# Fitting a minibinder to a phage Rus resolvase

How can one small protein satisfy a surface that is positively charged at one end, greasy in the middle and acidic at the other? This is the problem posed by a helix and its neighbouring loops on the Rus Holliday junction resolvase of an uncultured Caudovirales phage. Everything said here about binding comes from computed structures and computed outcomes, with nothing measured.

Target sequence: MAQLEIEVFGEPASQGSHSVIHGRIVQVNSAKHKRWRNAVAFAAMDLITDGWELLDEPLELFVIFYLPRPKTATRDFPAVMPDLDKLIRAVGDSLSGLVYVDDSRIVAINAQKRYADDRGPGALIRVNTLDNA

Starting binder, 79 residues: DQRIRLIARYVIRDILLDEDSDPEVLKQFQRFIRRLARKSKDDPEFVRYAFEIYDAVEAYASGRISREEAKAILERLAQ

The two are predicted to dock like this:
């Protein structure tokens, strides 16, 4: 049974690696990644009611990421960067402390990358609790 | 009430304590909080608290208050 369904708009972006620039350690592409994490968090905040309690039970995470289609694309699926597992991590981290107490409560993940096309870049996210049947 | 507390905690953790002060990230937050306040205009108490969060972030971003001062304001809202 779904607890929350979140539709996010904005280009998905994973955390970049660190590098040294002018003698300082900086994170490459950190602004794009931060904007994506904020887009996920803000979409969740739009849905959270005044009485929301953080989920603290086993969870399933379902995500479809919608990536921009480059003009030169020859495939039906975005077999390109960013890596799916890194995108999943960004979503898990972003929702921790907003939707659920911690992303360690996630025991199952179903995720895929698709081209955005007419929808626009973003993600569809579902957070489900496991029923005790 | 709980919604304001969660927003304030997120701002402290993920916007104020972030070592980069990227103007585009701060603008993204400001657009969100203004939109949220407009959606909730029938709840004037929520709108007042949303503006307090917005004002604290803007004061920090413009250099009028320190990170610690902004954090203190937001921690009061997060209680």
């Amino acid at each position: 049974m779904a607890q929350l369904e979140i539709e996010v708009f904005g280009e998905p972006a994973s955390q970049g690696s660190h590098s040294v620039i002018h003698g300082r350690i900086v994170q490459v592409n950190s602004a794009k990644h931060k904007r994506w994490r904020n887009a996920v968090a803000f979409a969740a905040m739009d849905l959270i009611t005044d009485g929301w309690e953080l989920l603290d039970e086993p969870l399933e995470l379902f995500v479809i990421f919608y990536l921009p289609r480059p003009k030169t694309a020859t495939r039906d699926f975005p077999a390109v960067m960013p890596d799916l597992d890194k995108l999943i991590r960004a979503v898990g981290d972003s929702l921790s402390g907003l939707v659920y107490v911690d992303d360690s409560r996630i025991v199952a993940i179903n995720a895929q990358k698709r081209y955005a096309d007419d929808r626009g870049p973003g993600a569809l996210i579902r957070v489900n609790t496991l029923d005790n049947a | 009430d709980q919604r304001i507390r969660l927003i304030a905690r997120y701002v402290i953790r993920d916007i104020l304590l972030d070592e980069d002060s990227d103007p585009e990230v701060l603008k993204q937050f400001q657009r969100f909080i203004r939109r949220l306040a407009r959606k909730s205009k029938d709840d004037p108490e929520f709108v007042r608290y949303a503006f307090e969060i917005y004002d604290a972030v803007e004061a920090y971003a413009s250099g009028r208050i320190s990170r610690e001062e902004a954090k203190a304001i937001l921690e009061r809202l997060a209680q």

The target helix runs from basic Lys34, Arg35 and Arg37, past Asn38, to nonpolar Ala41, Phe42 and Met45, and then acidic Asp46. A loop carrying Asp50 follows, with Leu54 and Leu98 nearby. Each variant makes substitutions in the binder and is compared with the working design, the best one so far.

## The nonpolar centre and its rim

The first variant combines Gln2→His, Phe29→Ile and Phe32→Val. Gln2 hydrogen-bonds to the target's Asp50 and Trp52, both phenylalanines rest on its Phe42, and Phe32 also reaches its Met45. The predicted result is a large decline in affinity. His2 merely leans on target Gly51, and although both smaller side chains still meet Phe42, Val32 misses Met45. Lost hydrogen bonds and thinner packing may both contribute.

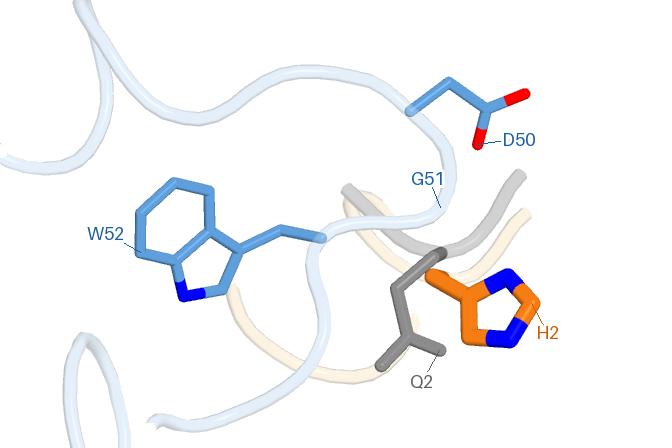
Gln2→His beside target Asp50, Gly51 and Trp52, with the old side chain gray, the new one orange and target residues blue. Throughout, dashed lines are the polar contacts of just the one model drawn; the text goes by what most predictions agree on, which may be fewer bonds.

Next come Asp22→Ala and Gln28→Ile. Asp22 grazes the target's Ala31 and Arg35, while Gln28 hydrogen-bonds to its Asn38 and Arg35 backbone and lies against Phe42. If we introduce both, the model shows looser binding. Ala22 has no lasting partner and Ile28 only brushes Phe42. Isoleucine cannot replace an amide's hydrogen bonds, which plausibly matters at this polar edge.

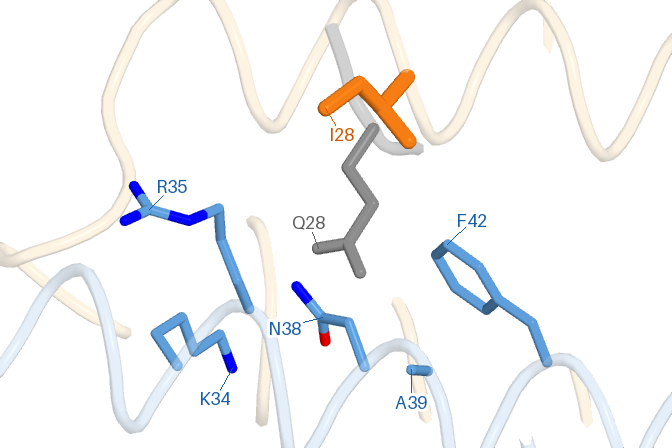
Gln28→Ile near target Arg35, Asn38 and Phe42.

Tyr10→Arg, Phe32→Leu and Lys39→Trp alter a broad stretch of the interface. Tyr10 hydrogen-bonds to the target's Asn38 and covers Ala41, Phe42, Met45 and Leu98; Phe32 shares that patch, and Lys39 pairs with target Asp46. Together they severely compromise predicted affinity. The binder cannot be placed reliably, so its new contacts are unknown, though putting a charge on a greasy surface is one likely cost.

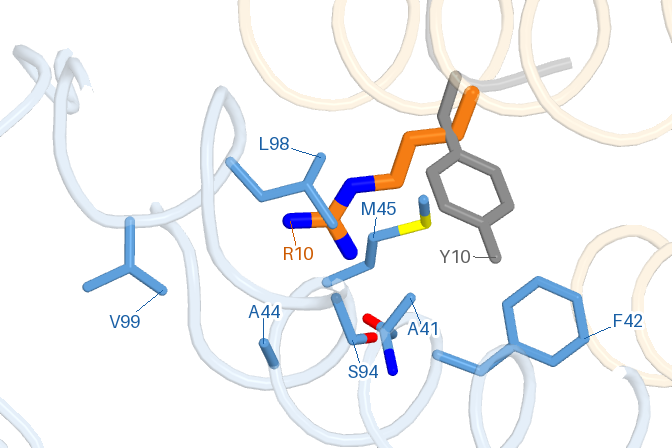
Tyr10→Arg, laid onto the earlier pose, near target Ala41, Phe42, Met45 and Leu98.

Glu24→Met and Phe32→Ile replace residues lying against the target's Arg35 and its Phe42–Met45 pair, respectively. Compared with the working design, still the starting sequence, this variant is predicted to reduce affinity. Met24 hardly reaches Arg35, and Ile32 keeps only Phe42. Binder Leu36 now meets Met45, but apparently does not make up for the changes.

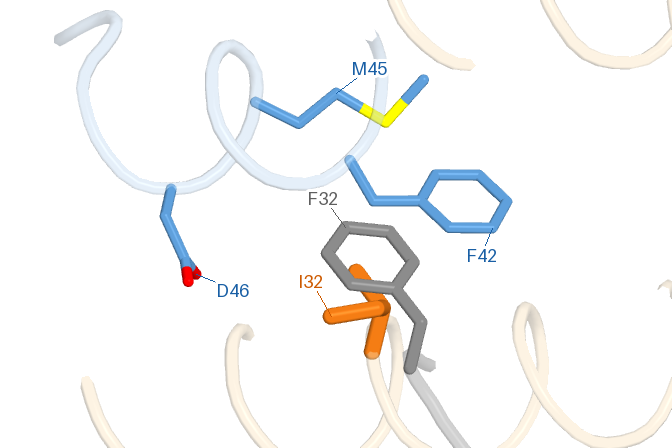
Phe32→Ile beside target Phe42, Met45 and Asp46.

## The amino terminus and the Asp50 loop

The next variant carries Arg3→Lys, Leu16→Val and Val25→Asp. Arg3 donates hydrogen bonds to the backbone of the target's Met45, Asp46 and Ile48, Leu16 has no regular partner, and Val25 touches target Lys34. The prediction is an improvement, and this becomes the working design.

Lys3 retains those bonds and adds one from its own backbone to target Asp50, while Asp25 forms a salt bridge with target Arg35. Carbonyls at the end of a helix welcome a positive group, and a basic patch welcomes an acid. Either change could help, even though binder Arg13 and Asp14 lose polar contacts in this model.

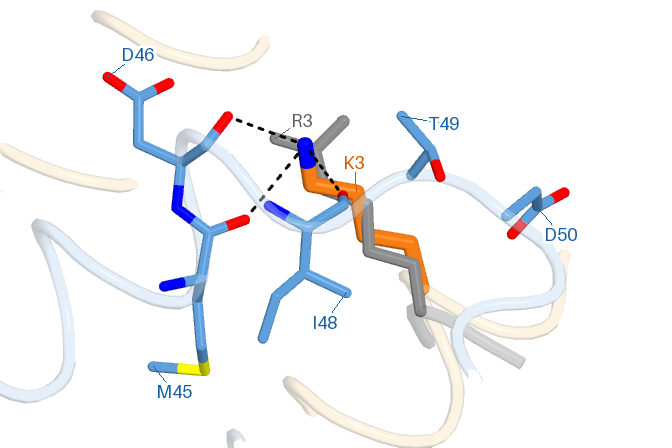
Arg3→Lys among target Met45, Asp46, Ile48 and Asp50.

Asp1→Asn changes a residue whose backbone bonds to the target's Asp50, and Tyr54→Ala changes one in binder helix 3, off the interface. With both, we see tighter predicted binding, so both are carried forward. Asn1 rests against Asp50, binder Gln2 bonds to that residue backbone to backbone, and Lys3 settles against target Ile48 and Thr49. Removing a negative charge beside an aspartate is a reasonable explanation, but an indirect effect of Ala54 cannot be excluded.

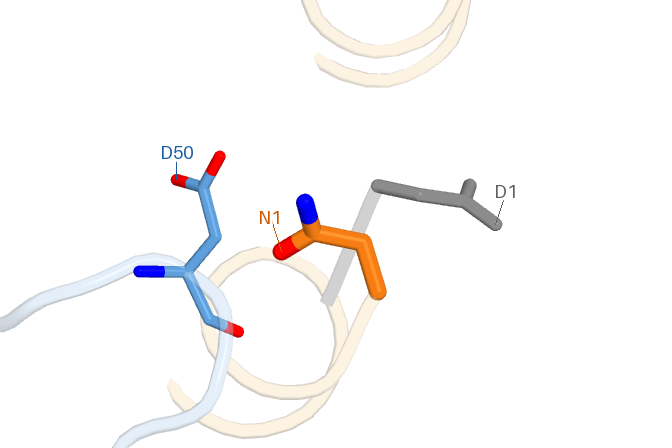
Asp1→Asn next to target Asp50.

Gln2→Glu arrives with Tyr10→Phe, Phe29→Met and Phe32→Tyr. Gln2 holds the target's Asp50 backbone, Tyr10 bonds to its Asn38, and the phenylalanines cover its Phe42, with Phe32 extending to Met45. These substitutions sharply compromise computed affinity. Glu2 brings an acid near Asp50 and the terminal contacts loosen. Phe10 lacks the hydroxyl for Asn38, Met29 keeps Phe42, and Tyr32 loses Met45. Conservative-looking changes can remove specific interactions, though their costs are inseparable here.

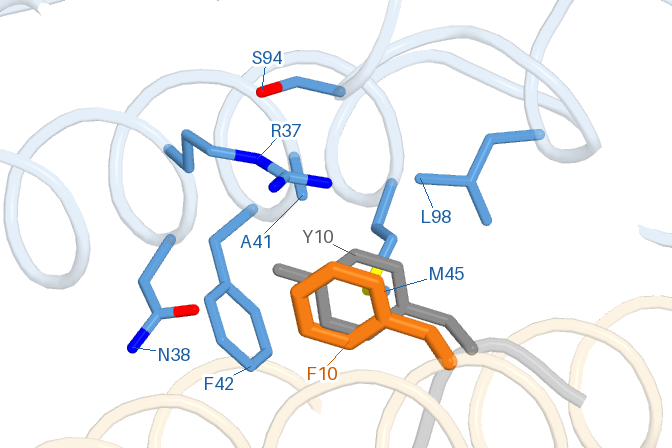
Tyr10→Phe near target Asn38, Ala41 and Met45.

## Helix 2 and the flanks of the site

Lys27→Arg and Arg35→Met affect binder residues with no persistent contact in the working design, although binder Arg35 originally paired with target Asp46. The variant is predicted to preserve affinity and is not adopted. Arg27 stays clear and Met35 only skims Asp46, consistent with both positions being peripheral.

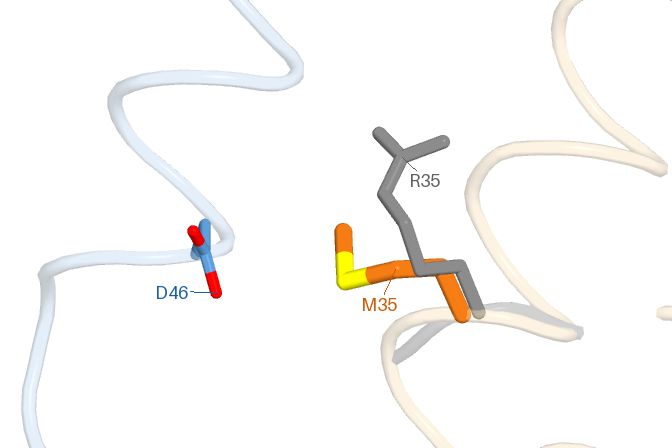
Binder Arg35→Met near target Asp46.

Now consider Arg13→Tyr, Asp22→Ser and Phe32→Lys. Arg13 bonds to the target's Ser96 backbone, Asp22 now pairs with its Arg35, and Phe32 spans Phe42 and Met45. The computed verdict is a steep decline. Tyr13 and Ser22 disengage, and Lys32 touches only Phe42. Every replacement at position 32 that yields a dependable model loses Met45, suggesting that phenylalanine fits particularly well, although none is tested alone.

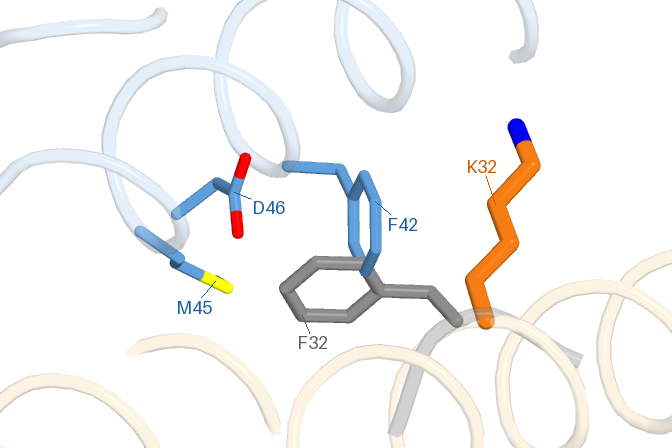
Phe32→Lys beside target Phe42, Met45 and Asp46.

Asp18→His and Asp25→Glu alter salt bridges to the target's Lys34 and Arg35, respectively; Asp25 also touches Lys34. If we introduce them, modelled binding loosens. His18 touches Lys34 without pairing with it, while the longer Glu25 turns to Lys34 and target Asn38. Binder Glu24 and Gln28 also lose contacts with Arg35. The acid removed from position 18 may be the costlier change, but this pair alone cannot show that.

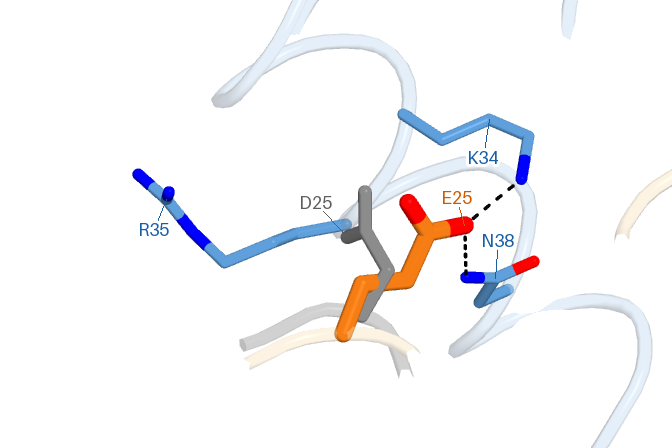
Asp25→Glu among target Lys34, Arg35 and Asn38.

Gln2→Arg and Tyr10→Pro replace a residue bonded to the target's Asp50 backbone and a ring contacting its Asn38, Ala41 and Met45. The pair greatly weakens predicted affinity. Arg2 reaches the target's Leu98 backbone instead, contacts along the Asp50 loop fall away, and Pro10 scarcely meets Asn38. Proline removes the ring and lacks the backbone NH that a helix needs, so it probably disturbs helix 1 as well.

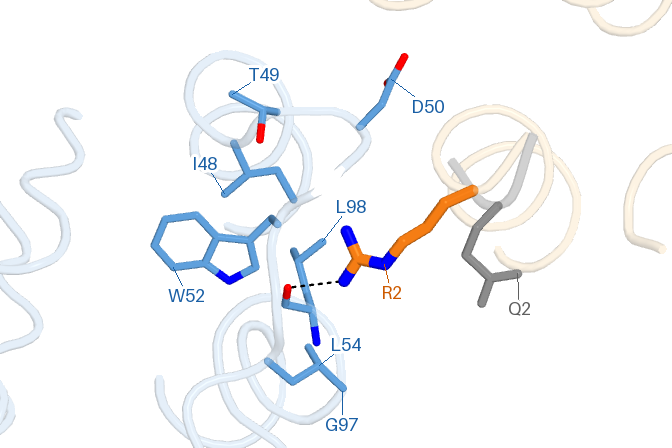
Gln2→Arg, with the old binder laid onto the new pose, near target Asp50, Trp52 and Leu98.

Leu6→Val joins Glu24→Gln, Asp25→Asn and Gln28→Leu. Leu6 lies against the target's Trp52 and Leu54. The other three engage its Arg35, Asp25 through a salt bridge, and Gln28 also bonds to Asn38. This variant is predicted to reduce affinity greatly. Val6 shifts to target Met45, Ile48 and Leu98, and Leu28 just grazes Phe42. Gln24 and Asn25 hydrogen-bond to Arg35 and Asn38, respectively, but neutral amides probably serve this basic surface less well than acids.

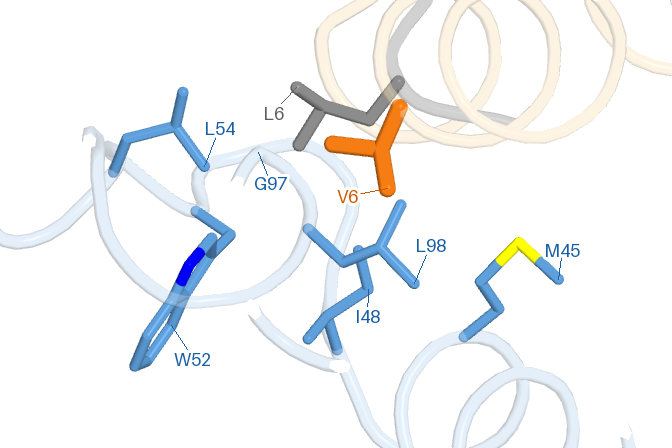
Leu6→Val near target Met45, Ile48, Trp52, Leu54 and Leu98.

## Around Lys34, Arg35 and Arg37

The next variant combines Val11→Ala, Asp14→Glu, Asp20→Ser and Arg35→Met. Asp14 now pairs with the target's Lys34 and Arg37, Asp20 brushes Lys34, and binder Val11 and Arg35 lack regular partners. The predicted outcome is an improvement, and all four enter the working design.

Glu14 keeps the same salt bridges, Ser20 still brushes Lys34, and Ala11 and Met35 stay clear. Binder Leu36 gains target Asp46, while Gln28 loses contacts with target Arg35 and Phe42. These changes do not readily explain the gain. Glutamate suits a helix better than aspartate does, which might help.

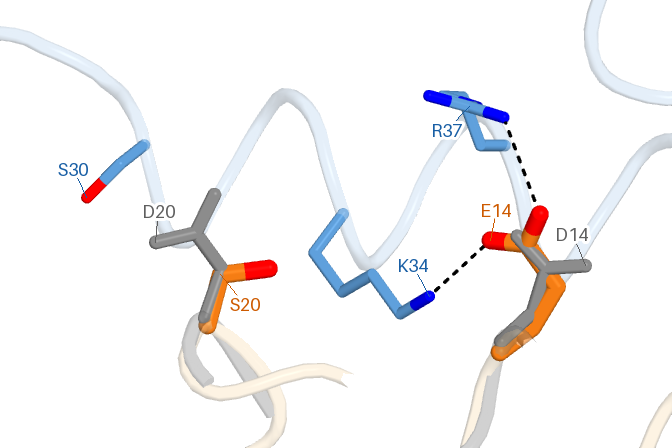
Asp14→Glu and Asp20→Ser near target Ser30, Lys34 and Arg37.

Glu14→Asn and Phe29→Lys change the acid paired with the target's Lys34 and Arg37 and a ring resting on its Phe42. With these in place, we see much looser predicted binding. Asn14 loses its hold, and Lys29 lies along target Asn38 and Phe42. The Tyr10 bond to Asn38 and the Asp18 salt bridge also disappear. Making the binder more positive beside a basic patch is a likely penalty.

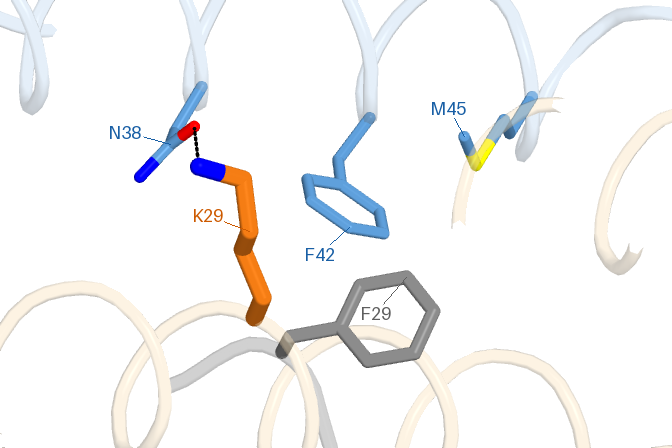
Phe29→Lys near target Asn38, Phe42 and Met45.

Asp25→Glu returns, with Leu36→Val and Ser40→Asn. Asp25 pairs with the target's Arg35, Leu36 touches its Asp46, and Ser40 has no partner. The combination compromises computed affinity. Glu25 again turns to target Lys34 and Asn38, and Glu14 loses its bridge to Lys34. Val36 hardly reaches Asp46 and Asn40 remains unengaged. Valine's shorter reach and poorer helix propensity may contribute.

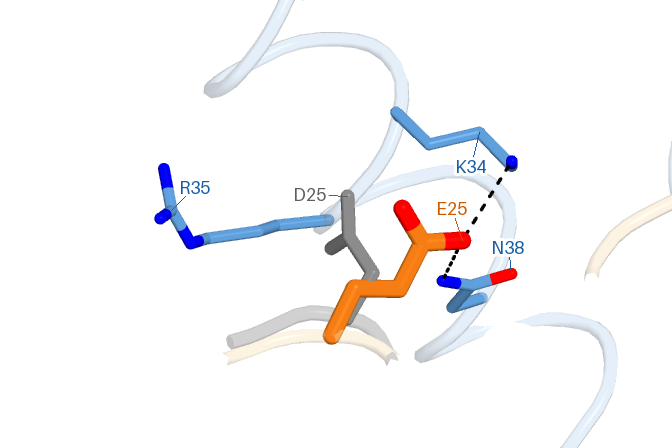
Asp25→Glu beside target Lys34, Arg35 and Asn38.

Asn1→Leu and Asp25→Glu replace residues contacting the target's Asp50 and Arg35. This variant is predicted to leave affinity about the same, and the working design stands. Leu1 only skims Asp50, while Glu25 makes the familiar switch to target Lys34 and Asn38. Unless Leu1 compensates, glutamate is tolerable here, which points to its companion substitutions in the earlier declines.

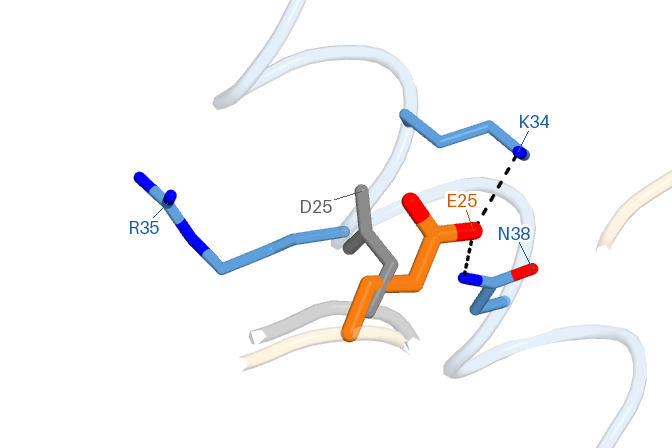
Asp25→Glu with target Lys34, Arg35 and Asn38.

Leu6→Ala, Glu14→Ala, Glu24→Asp and Ile33→Val all shorten side chains. The originals respectively meet the target's Leu54, pair with its Lys34 and Arg37, lie along its Arg35 and graze its Met45. The prediction is a large decline. Ala6 only brushes target Gly97 and Leu98, Ala14 keeps just a backbone bond to Lys34, and Asp24 and Val33 fall out of contact. The lost packing and salt bridges probably add up.

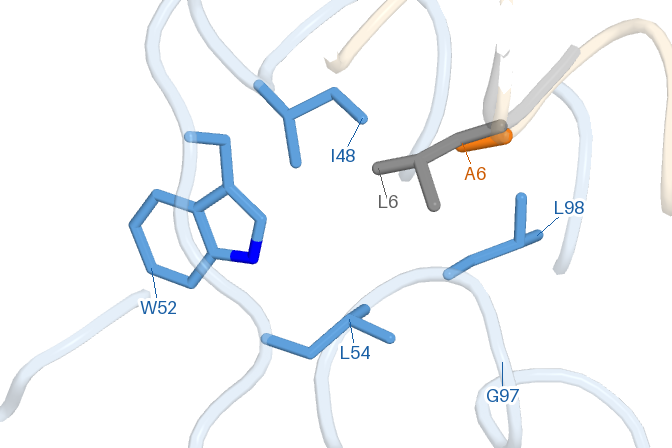
Leu6→Ala near target Leu54, Gly97 and Leu98.

Glu14→Arg, Ile15→His and Asp22→Tyr replace both acids paired with the target's Lys34, Arg37 and Arg35 at these positions, along with an isoleucine grazing its Asn38. If we introduce them, modelled binding becomes far looser. Arg14 finds target Asp93 but sits close to the like charge of Arg37. His15 still grazes Asn38, Tyr22 meets target Ser30, Ala31 and Lys34, and binder Asp25 loses its salt bridge. The new contacts apparently cannot offset the poorer charge match.

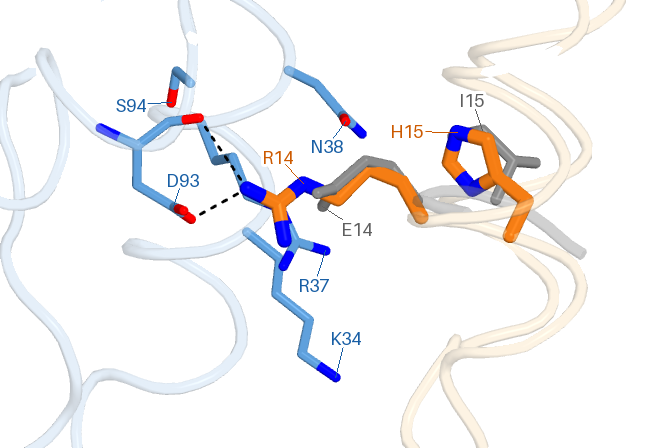
Glu14→Arg and Ile15→His near target Lys34, Arg37, Asn38 and Asp93.

Asp18→Glu, Ser20→Ala and Leu36→Phe act at opposite ends of the target helix. Asp18 pairs with the target's Lys34, Ser20 brushes it, and Leu36 touches target Asp46. These substitutions strongly compromise predicted affinity. Glu18 switches to target Arg37, Ala20 disengages, and Phe36 spreads across Phe42, Met45 and Asp46. The whole binder shifts, and Gln2 and Lys3 lose bonds to target Asp50 and Ile48. The larger ring may wedge the binder out of position.

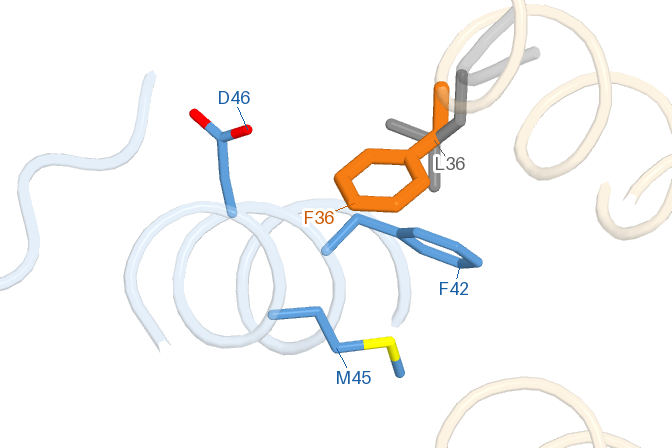
Leu36→Phe, with the old binder laid onto the new pose, near target Phe42, Met45 and Asp46.

## What this target asks of a binder

The best design overall carries Asp1→Asn, Arg3→Lys, Val11→Ala, Asp14→Glu, Leu16→Val, Asp20→Ser, Val25→Asp, Arg35→Met and Tyr54→Ala. It is predicted to bind far better than the starting binder, with a confidently modelled interface.

Final sequence: NQKIRLIARYAIREIVLDESSDPEDLKQFQRFIRMLARKSKDDPEFVRYAFEIADAVEAYASGRISREEAKAILERLAQ

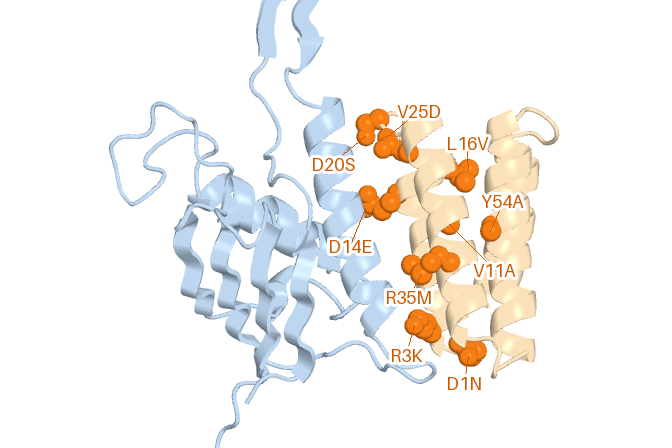
The final complex, with the target pale blue, the binder pale orange and side chains that differ from the start as orange spheres.

Because the substitutions come in groups, preferences at single positions remain inferences. In the centre, the predictions favor binder Phe29 and Phe32 over the target's Phe42, with Phe32 and Ile7 reaching Met45. Tyr10 supplies both a ring for that nonpolar patch and a hydroxyl for target Asn38, and Leu6 extends the packing to Leu54.

At the basic end, they favor acids: binder Glu14 for the target's Lys34 and Arg37, Asp18 for Lys34, and Asp22, Glu24 and an acid at 25 nearby. Arg13 bonds to the target's Ser96 backbone. Gln28 fares better than nonpolar replacements, although it has no firm contact in the final model.

At the acidic end, they favor a neutral residue at binder position 1, Gln2 along the target's Asp50 backbone, Lys3 at the carbonyls ending the target helix, and Leu36 and Lys39 beside Asp46. The predictions argue against shrinking or charging the central aromatics, putting proline in helix 1, stripping acids from the residues facing the basic patch, and adding bulk at position 36.